Q: The target is poxvirus Glutaredoxin-1: MAQKFVTDKIKEDRITLFIKEGCPFCKRAIDFLTQRQFRKYKLSIYDIAEFKQEHELRDYFYTSTGANTVPRIFIGLTSIGGYSDMIELYQTGELYDMISVAKC

The starting antibody Fv, numbered sequentially along each chain, is: VH: EVQLVESGGGLVQPGGSLRLSCAASGFTLSREWMHWVRQAPGKGLEWVAYINPYLSEKYYADSVKGRFTISADTSKNTAYLQMNSLRAEDTAVYYCARGFNSGIKRFGAPGPIEYWGQGTLVTVSS VL: DIQMTQSPSSLSASVGDRVTITCRASQSILFLLAWYQQKPGKAPKLLIYSARRLQSGVPSRFSGSRSGTDFTLTISSLQPEDFATYYCQQSYSRSPTFGQGTKVEIK

A model of the two together, with the target as the first chain:
């Protein structure tokens, strides 16, 4: 159930965010990815409240991506972690490299 | 303290079978990426198989597919490698290993390998 | 399967030398590459993961870098204990293949 929820939503051609309403780092991730330099890339955002059993979904994220926190960020089919992980990849120039490989 | 202890290696004739065991301690293996990696004498490392019990995922190298079966008994915190139809080229030290959950990985693929056992020798010879 | 080609197959260097080992992937693996050290009769030891990230407890003289599908392990000042064989491994695919190894001899 948690696995299907996640696999139905991540896609090779886009950036996918799993967030929870009210999360400050989720807001920062959304704000960052909606800036002008990213607007040409497909962005899908899902609130984990869509899934009835939040604990089960967080456990799935822990096992499948290494952490159970939000935001959970996927560039295509690659997990990159949370907000601070994304900013680090941006600062090294690797975020754009991943986006180009993922065909976003 | 994380420990992985392999057992079950030995001398076997071609066409024979062996089952290797990997007893894990210091962690619960049910959610972990557990690997077997082998090294023939004087040769490099060759990845053999991995399992993640929670995700119900198993994958094998082409060289062993159809002959080897990886499994886990989570109640005994032990992983296994059942080796059938053994050939001389399967002669190697077999390492049990645990991957680690990094934050950056391809979805559905295992991460890098952090913890290794000391290995168990399998010799396939007439 | 993704092929990982290491070079050189072996090298000799003096204590204090800068040593560079390369690994090339047959296709894009992003930065999902690890480096391992193995001494004779011992299990491998993880040195670097995600191309550049140093594993805990590994001396800072070890570093990794990436340019496209070419990856480099650098030892900035070779020490006697660095005599070993070094392997790269991609963790991009479900078949996480190793390179063939590079033997480093202290001379």

A: All structures and outcomes here come from computation, not from experiment.

Q: Is a variant with tyrosine in place of VH Glu32 worse at binding than the starting design?

A: Yes, it is predicted to be far worse. This CDR-H1 glutamate has no stable target contact, and the variant cannot be placed reliably, so the cause is unclear. The starting design remains the baseline.

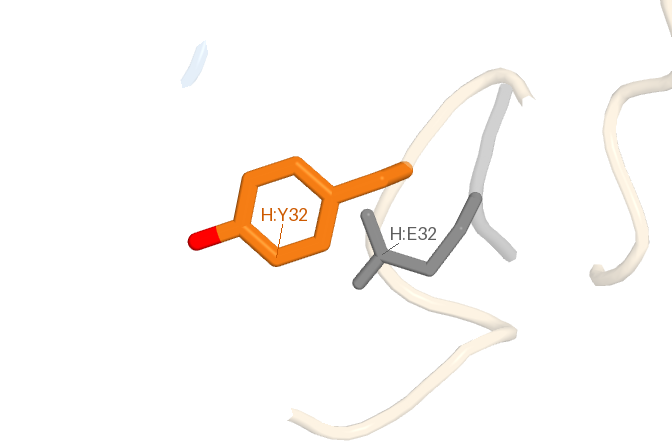
Tyrosine in place of VH Glu32, old side chain gray and new orange, with no target residue (blue elsewhere) near enough to draw. Only one of the repeated predictions is pictured each time, with dashes for its possible hydrogen bonds; a bond that most other predictions lack is treated as absent in the text.

Q: Does glutamate in place of VL Leu30 make the binder less effective?

A: No, far more effective in the model, and this becomes the baseline. The CDR-L1 leucine lies against target Met98 and Val101; glutamate keeps the Val101 contact and hydrogen-bonds to target Thr78. A polar tip probably suits that hydroxyl, though contacts also shift elsewhere, with VH Arg106 settling against target Leu77.

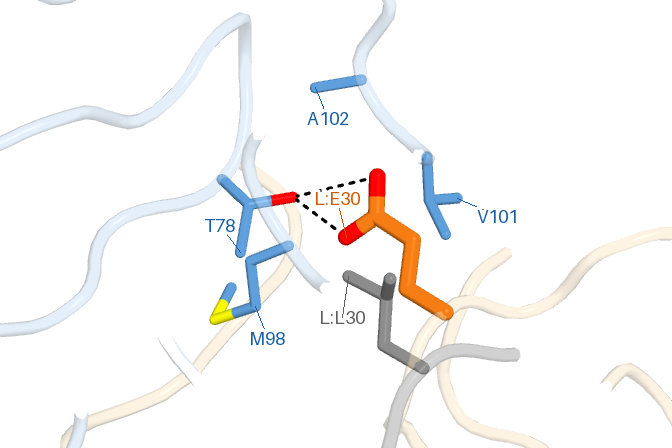
Glutamate in place of VL Leu30, with target Thr78, Met98 and Val101.

Q: Is the effect of serine in place of VH Arg106 positive, negative or null?

A: Strongly negative for predicted affinity, so arginine stays. Its long side chain reaches from CDR-H3 to target Leu77, whereas serine only grazes Leu77 and Thr78, apparently too short to cover them.

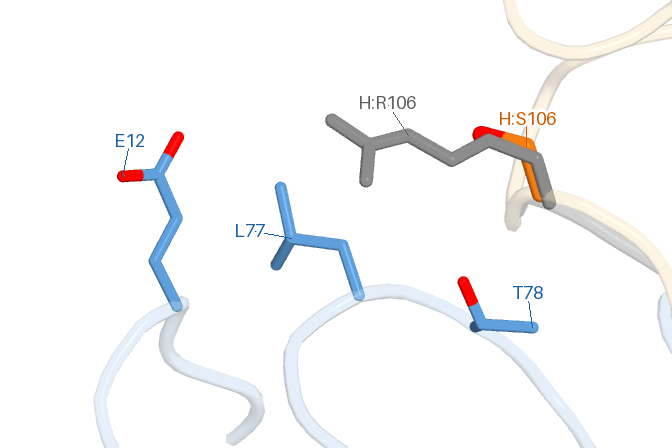
Serine in place of VH Arg106, with target Glu12, Leu77 and Thr78.

Q: What happens with tyrosine in place of both VH Phe107 and VL Phe31, plus threonine in place of VL Arg52?

A: Predicted binding holds about steady, and the baseline stands. VH Tyr107 hydrogen-bonds to target Tyr60 but loses Phe74, while VL Tyr31 adds a hydrogen bond to target Asp97. VL Thr52 replaces a salt bridge to target Glu94 with a hydrogen bond. Gains and losses may cancel.

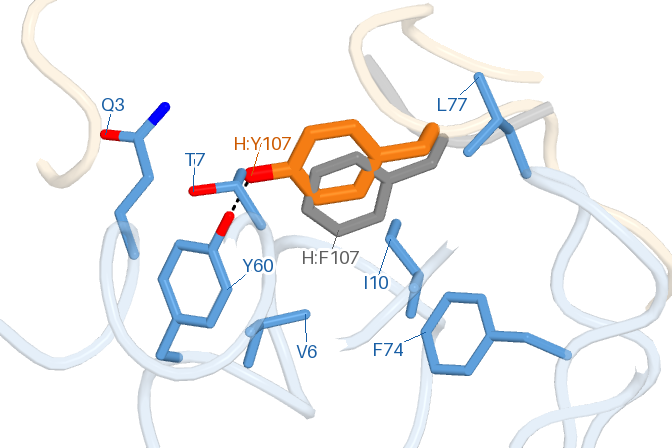
Tyrosine in place of VH Phe107, with target Ile10, Tyr60 and Phe74.

Q: Is binding worse with leucine in place of both VH Asn101 and VL Phe31, and isoleucine in place of VH Phe107?

A: No, it is predicted to be better, and all three enter the baseline. VH Leu101 still meets target Gly66 and adds Tyr62. VH Ile107 gives up target Val6, Thr7 and Tyr60 and gains Ser64, keeping Ile10, Phe74 and a backbone hydrogen bond with Leu77. VL Leu31 retains target Glu94 and Met98 but leaves Asp97. Aliphatic side chains may fit these surfaces well, but this step isolates no single edit.

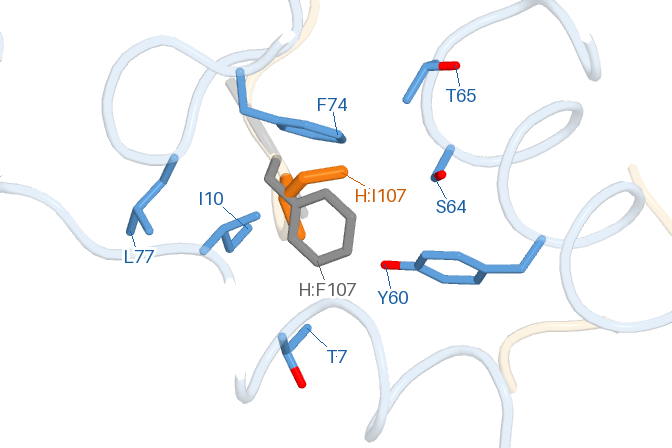
Isoleucine in place of VH Phe107, with target Ile10, Ser64 and Phe74.

Q: Does threonine in place of VH Ser102 make the binder less effective?

A: No, it is modelled as about equally effective and is not kept. Neither residue makes lasting contact with the target.

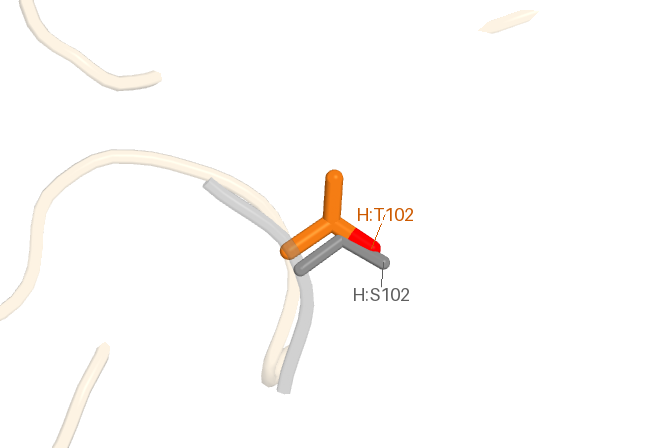
Threonine in place of VH Ser102, with no target residue near enough to draw.

Q: Take serine in place of VH Glu57, tyrosine in place of VH Arg106 and leucine in place of VL Glu30. Positive, negative or null?

A: Negative for computed affinity, so the baseline holds. VH Ser57 loses a hydrogen bond to target Gln3. VH Tyr106 still covers target Leu77 but lacks the salt bridge arginine now makes with target Glu12. VL Leu30 regains target Met98 but cannot hydrogen-bond to Thr78. These polar losses plausibly outweigh the added packing.

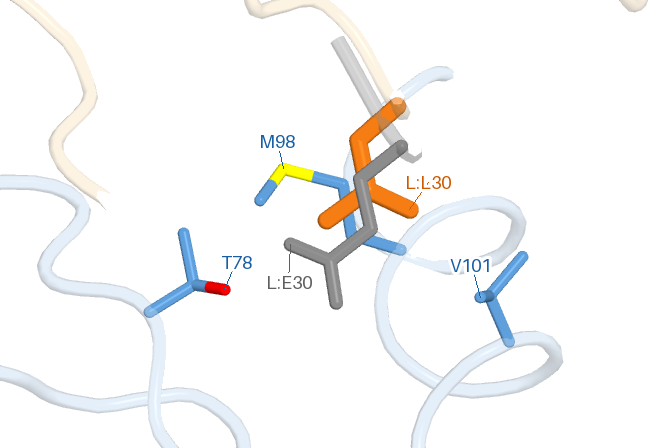
Leucine in place of VL Glu30, with target Thr78, Met98 and Val101.

Q: What do proline in place of VH Arg106 and histidine in place of VH Ile107 do?

A: They greatly weaken predicted binding and are dropped. Proline loses the bridge to target Glu12 and most contact with Leu77. Histidine hydrogen-bonds to target Tyr60, but brings a polar ring against nonpolar Val6, Ile10 and Phe74. Either edit could be responsible, and hydrogen bonds to target Thr63 also disappear.

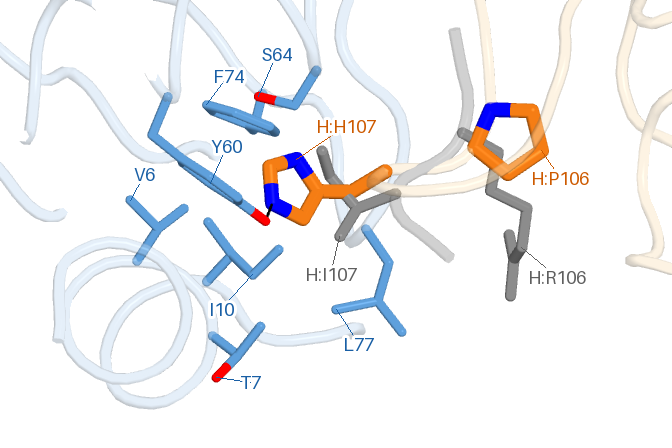
Proline and histidine in place of VH Arg106 and Ile107, with target Ile10, Tyr60 and Leu77.

Q: Is binding worse with glycine in place of VH Leu55 and proline in place of VH Ile104?

A: No, it is roughly equivalent in the model, leaving the baseline unchanged. Glycine gives up CDR-H2 packing against target Tyr60 and Thr63, while proline keeps target Met98 but loses Leu89. Although VH Pro53 now meets target Thr63, the contacts do not readily explain this tolerance.

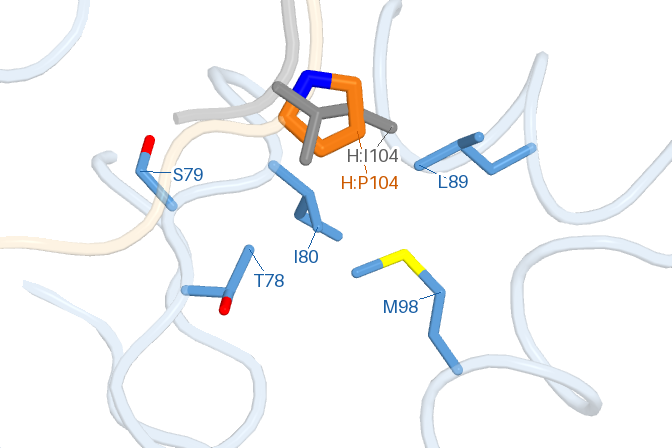
Proline in place of VH Ile104, with target Ile80, Leu89 and Met98.

Q: Does aspartate in place of both VH Tyr54 and VH Gly103 make the binder less effective?

A: Yes, far less by prediction, so neither stays. The tyrosine's packing against target Asp59, Tyr60 and Thr63 vanishes. Where glycine only brushes the target, VH Asp103 gains a backbone hydrogen bond with target Gly81 but presses against Asp85. Lost packing and repulsion between like charges may both contribute.

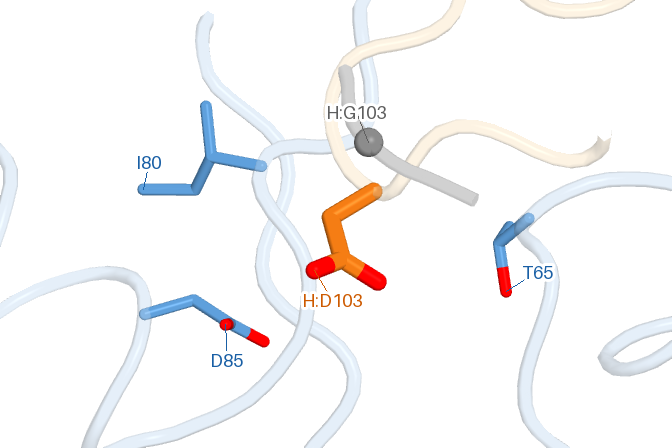
Aspartate in place of VH Gly103, with target Thr65, Ile80 and Asp85.

Q: Is the effect of phenylalanine in place of VL Leu31 positive, negative or null?

A: Essentially null for predicted affinity, so leucine remains. Both touch target Met98, and the ring trades target Glu94 for Asp97, which loses its salt bridge with VL Arg66. Either hydrophobic residue seems adequate.

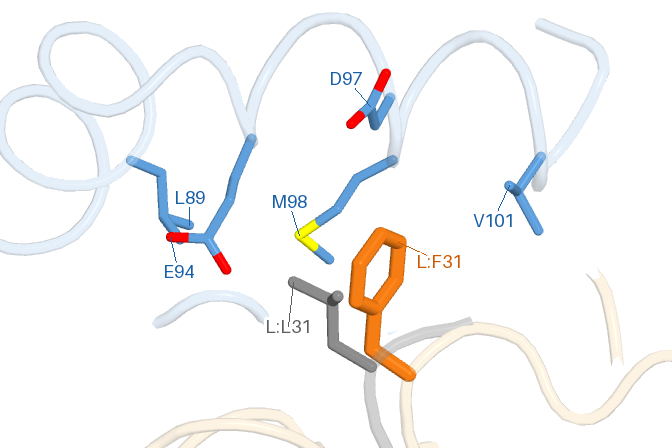
Phenylalanine in place of VL Leu31, with target Glu94, Asp97 and Met98.

Q: What happens with asparagine in place of VH Trp33, lysine in place of VH Tyr54 and alanine in place of VH Gly103?

A: Nothing notable for computed binding, and the baseline stands. Asparagine loses tryptophan's hydrogen bond to the target Thr63 backbone, and alanine finds no stable partner. Lysine keeps contact with Thr63 and forms a salt bridge with target Asp59, which may compensate.

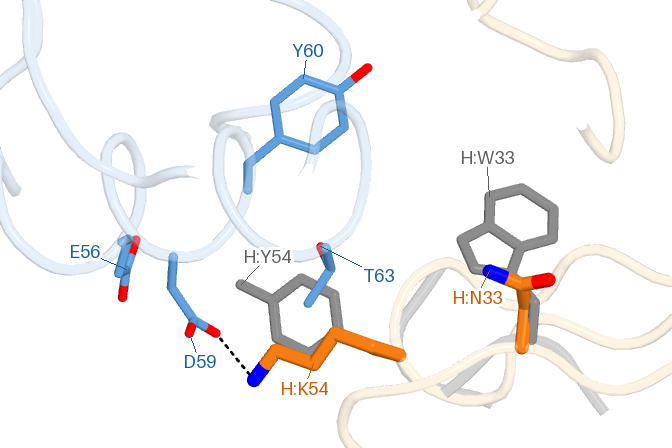
Asparagine and lysine in place of VH Trp33 and Tyr54, with target Asp59 and Thr63.

Q: Is binding worse with threonine in place of VH Tyr54 and aspartate in place of VH Arg106?

A: Yes, it is predicted to be far worse, and both are discarded. This step yields no dependable structure, so its contacts are unknown. Removing the ring and putting an acid near target Glu12 are possible causes.

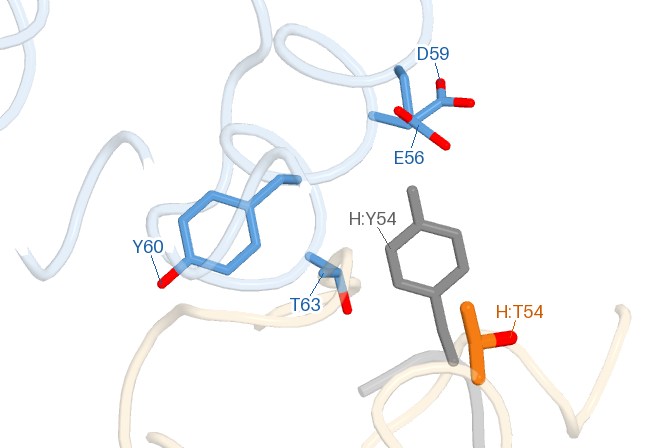
Threonine in place of VH Tyr54, overlaid on the baseline's pose, with target Asp59, Tyr60 and Thr63.

Q: Do threonine in place of VH Ser102 and leucine in place of VH Ile104 make the binder less effective?

A: No, more effective in the model, and both join the baseline. Leucine keeps target Met98 and exchanges Leu89 for Ile80, while neighbouring VH Lys105 gains a hydrogen bond to the target Ser64 backbone. Threonine still has no steady contact and is neutral alone, so leucine's different branching is the likelier cause.

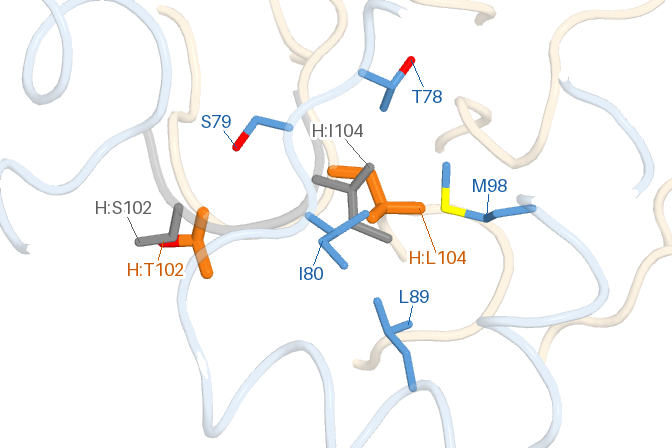
Threonine and leucine in place of VH Ser102 and Ile104, with target Ile80, Leu89 and Met98.

Q: Take glutamate in place of VH Arg31, isoleucine in place of VH Leu101 and tyrosine in place of VH Leu104. Positive, negative or null?

A: Strongly negative for predicted affinity, so none is kept. Glutamate forfeits arginine's salt bridge with target Asp59, and isoleucine only skims target Gly66, where leucine packs. Tyrosine keeps target Ile80 and Met98 and adds Thr78, but Met98 loses touch with VL Leu31. Charge reversal and altered shape are both plausible causes.

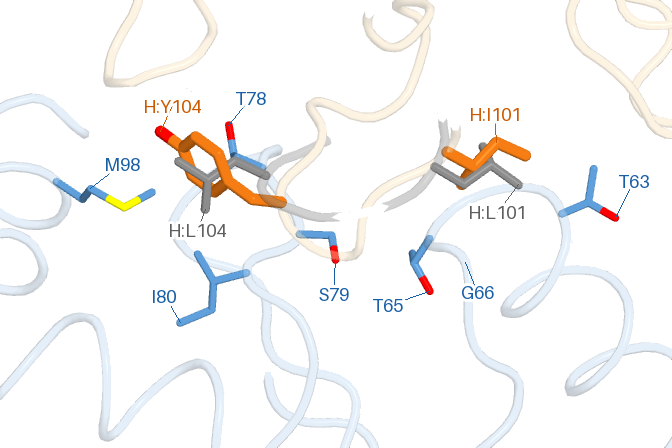
Isoleucine and tyrosine in place of VH Leu101 and Leu104, with target Gly66, Ile80 and Met98.

Q: Which design comes out best?

A: The one with VH Leu101, Thr102, Leu104 and Ile107, and VL Glu30 and Leu31. It has a confidently modelled interface and is predicted to bind far better than the start: VH: EVQLVESGGGLVQPGGSLRLSCAASGFTLSREWMHWVRQAPGKGLEWVAYINPYLSEKYYADSVKGRFTISADTSKNTAYLQMNSLRAEDTAVYYCARGFLTGLKRIGAPGPIEYWGQGTLVTVSS VL: DIQMTQSPSSLSASVGDRVTITCRASQSIELLLAWYQQKPGKAPKLLIYSARRLQSGVPSRFSGSRSGTDFTLTISSLQPEDFATYYCQQSYSRSPTFGQGTKVEIK

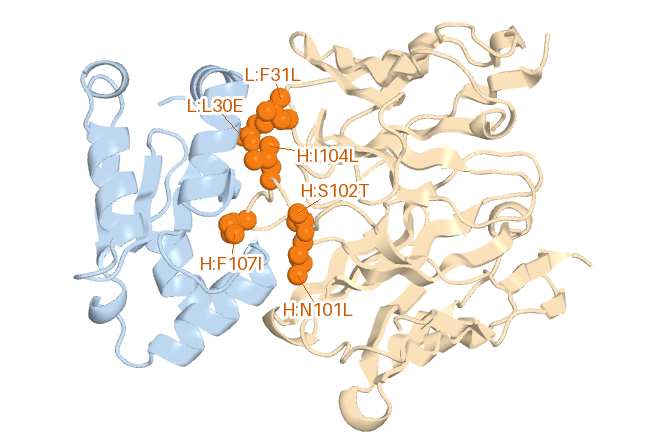
The final complex, target pale blue and binder pale orange, with changed side chains as orange spheres.

Q: What does this target want from a binder?

A: The predictions favor aliphatic side chains in CDR-H3: VH Leu101 on target Gly66, VH Leu104 on target Ile80 and Met98, and VH Ile107 on target Ile10 and Phe74. The loop's backbone also pairs with target Leu77 and Ser79.

Around this they favor matched polar partners. Single edits support VL Glu30, bonding to target Thr78, and VH Arg106, spanning target Leu77 and Glu12. Support for VH Arg31 opposite target Asp59, and for a ring or positive charge at VH position 54, comes only from combined edits.

They disfavor tyrosine at VH position 32 and short residues at VH position 106, and probably acids facing target Glu12, Asp59 or Asp85.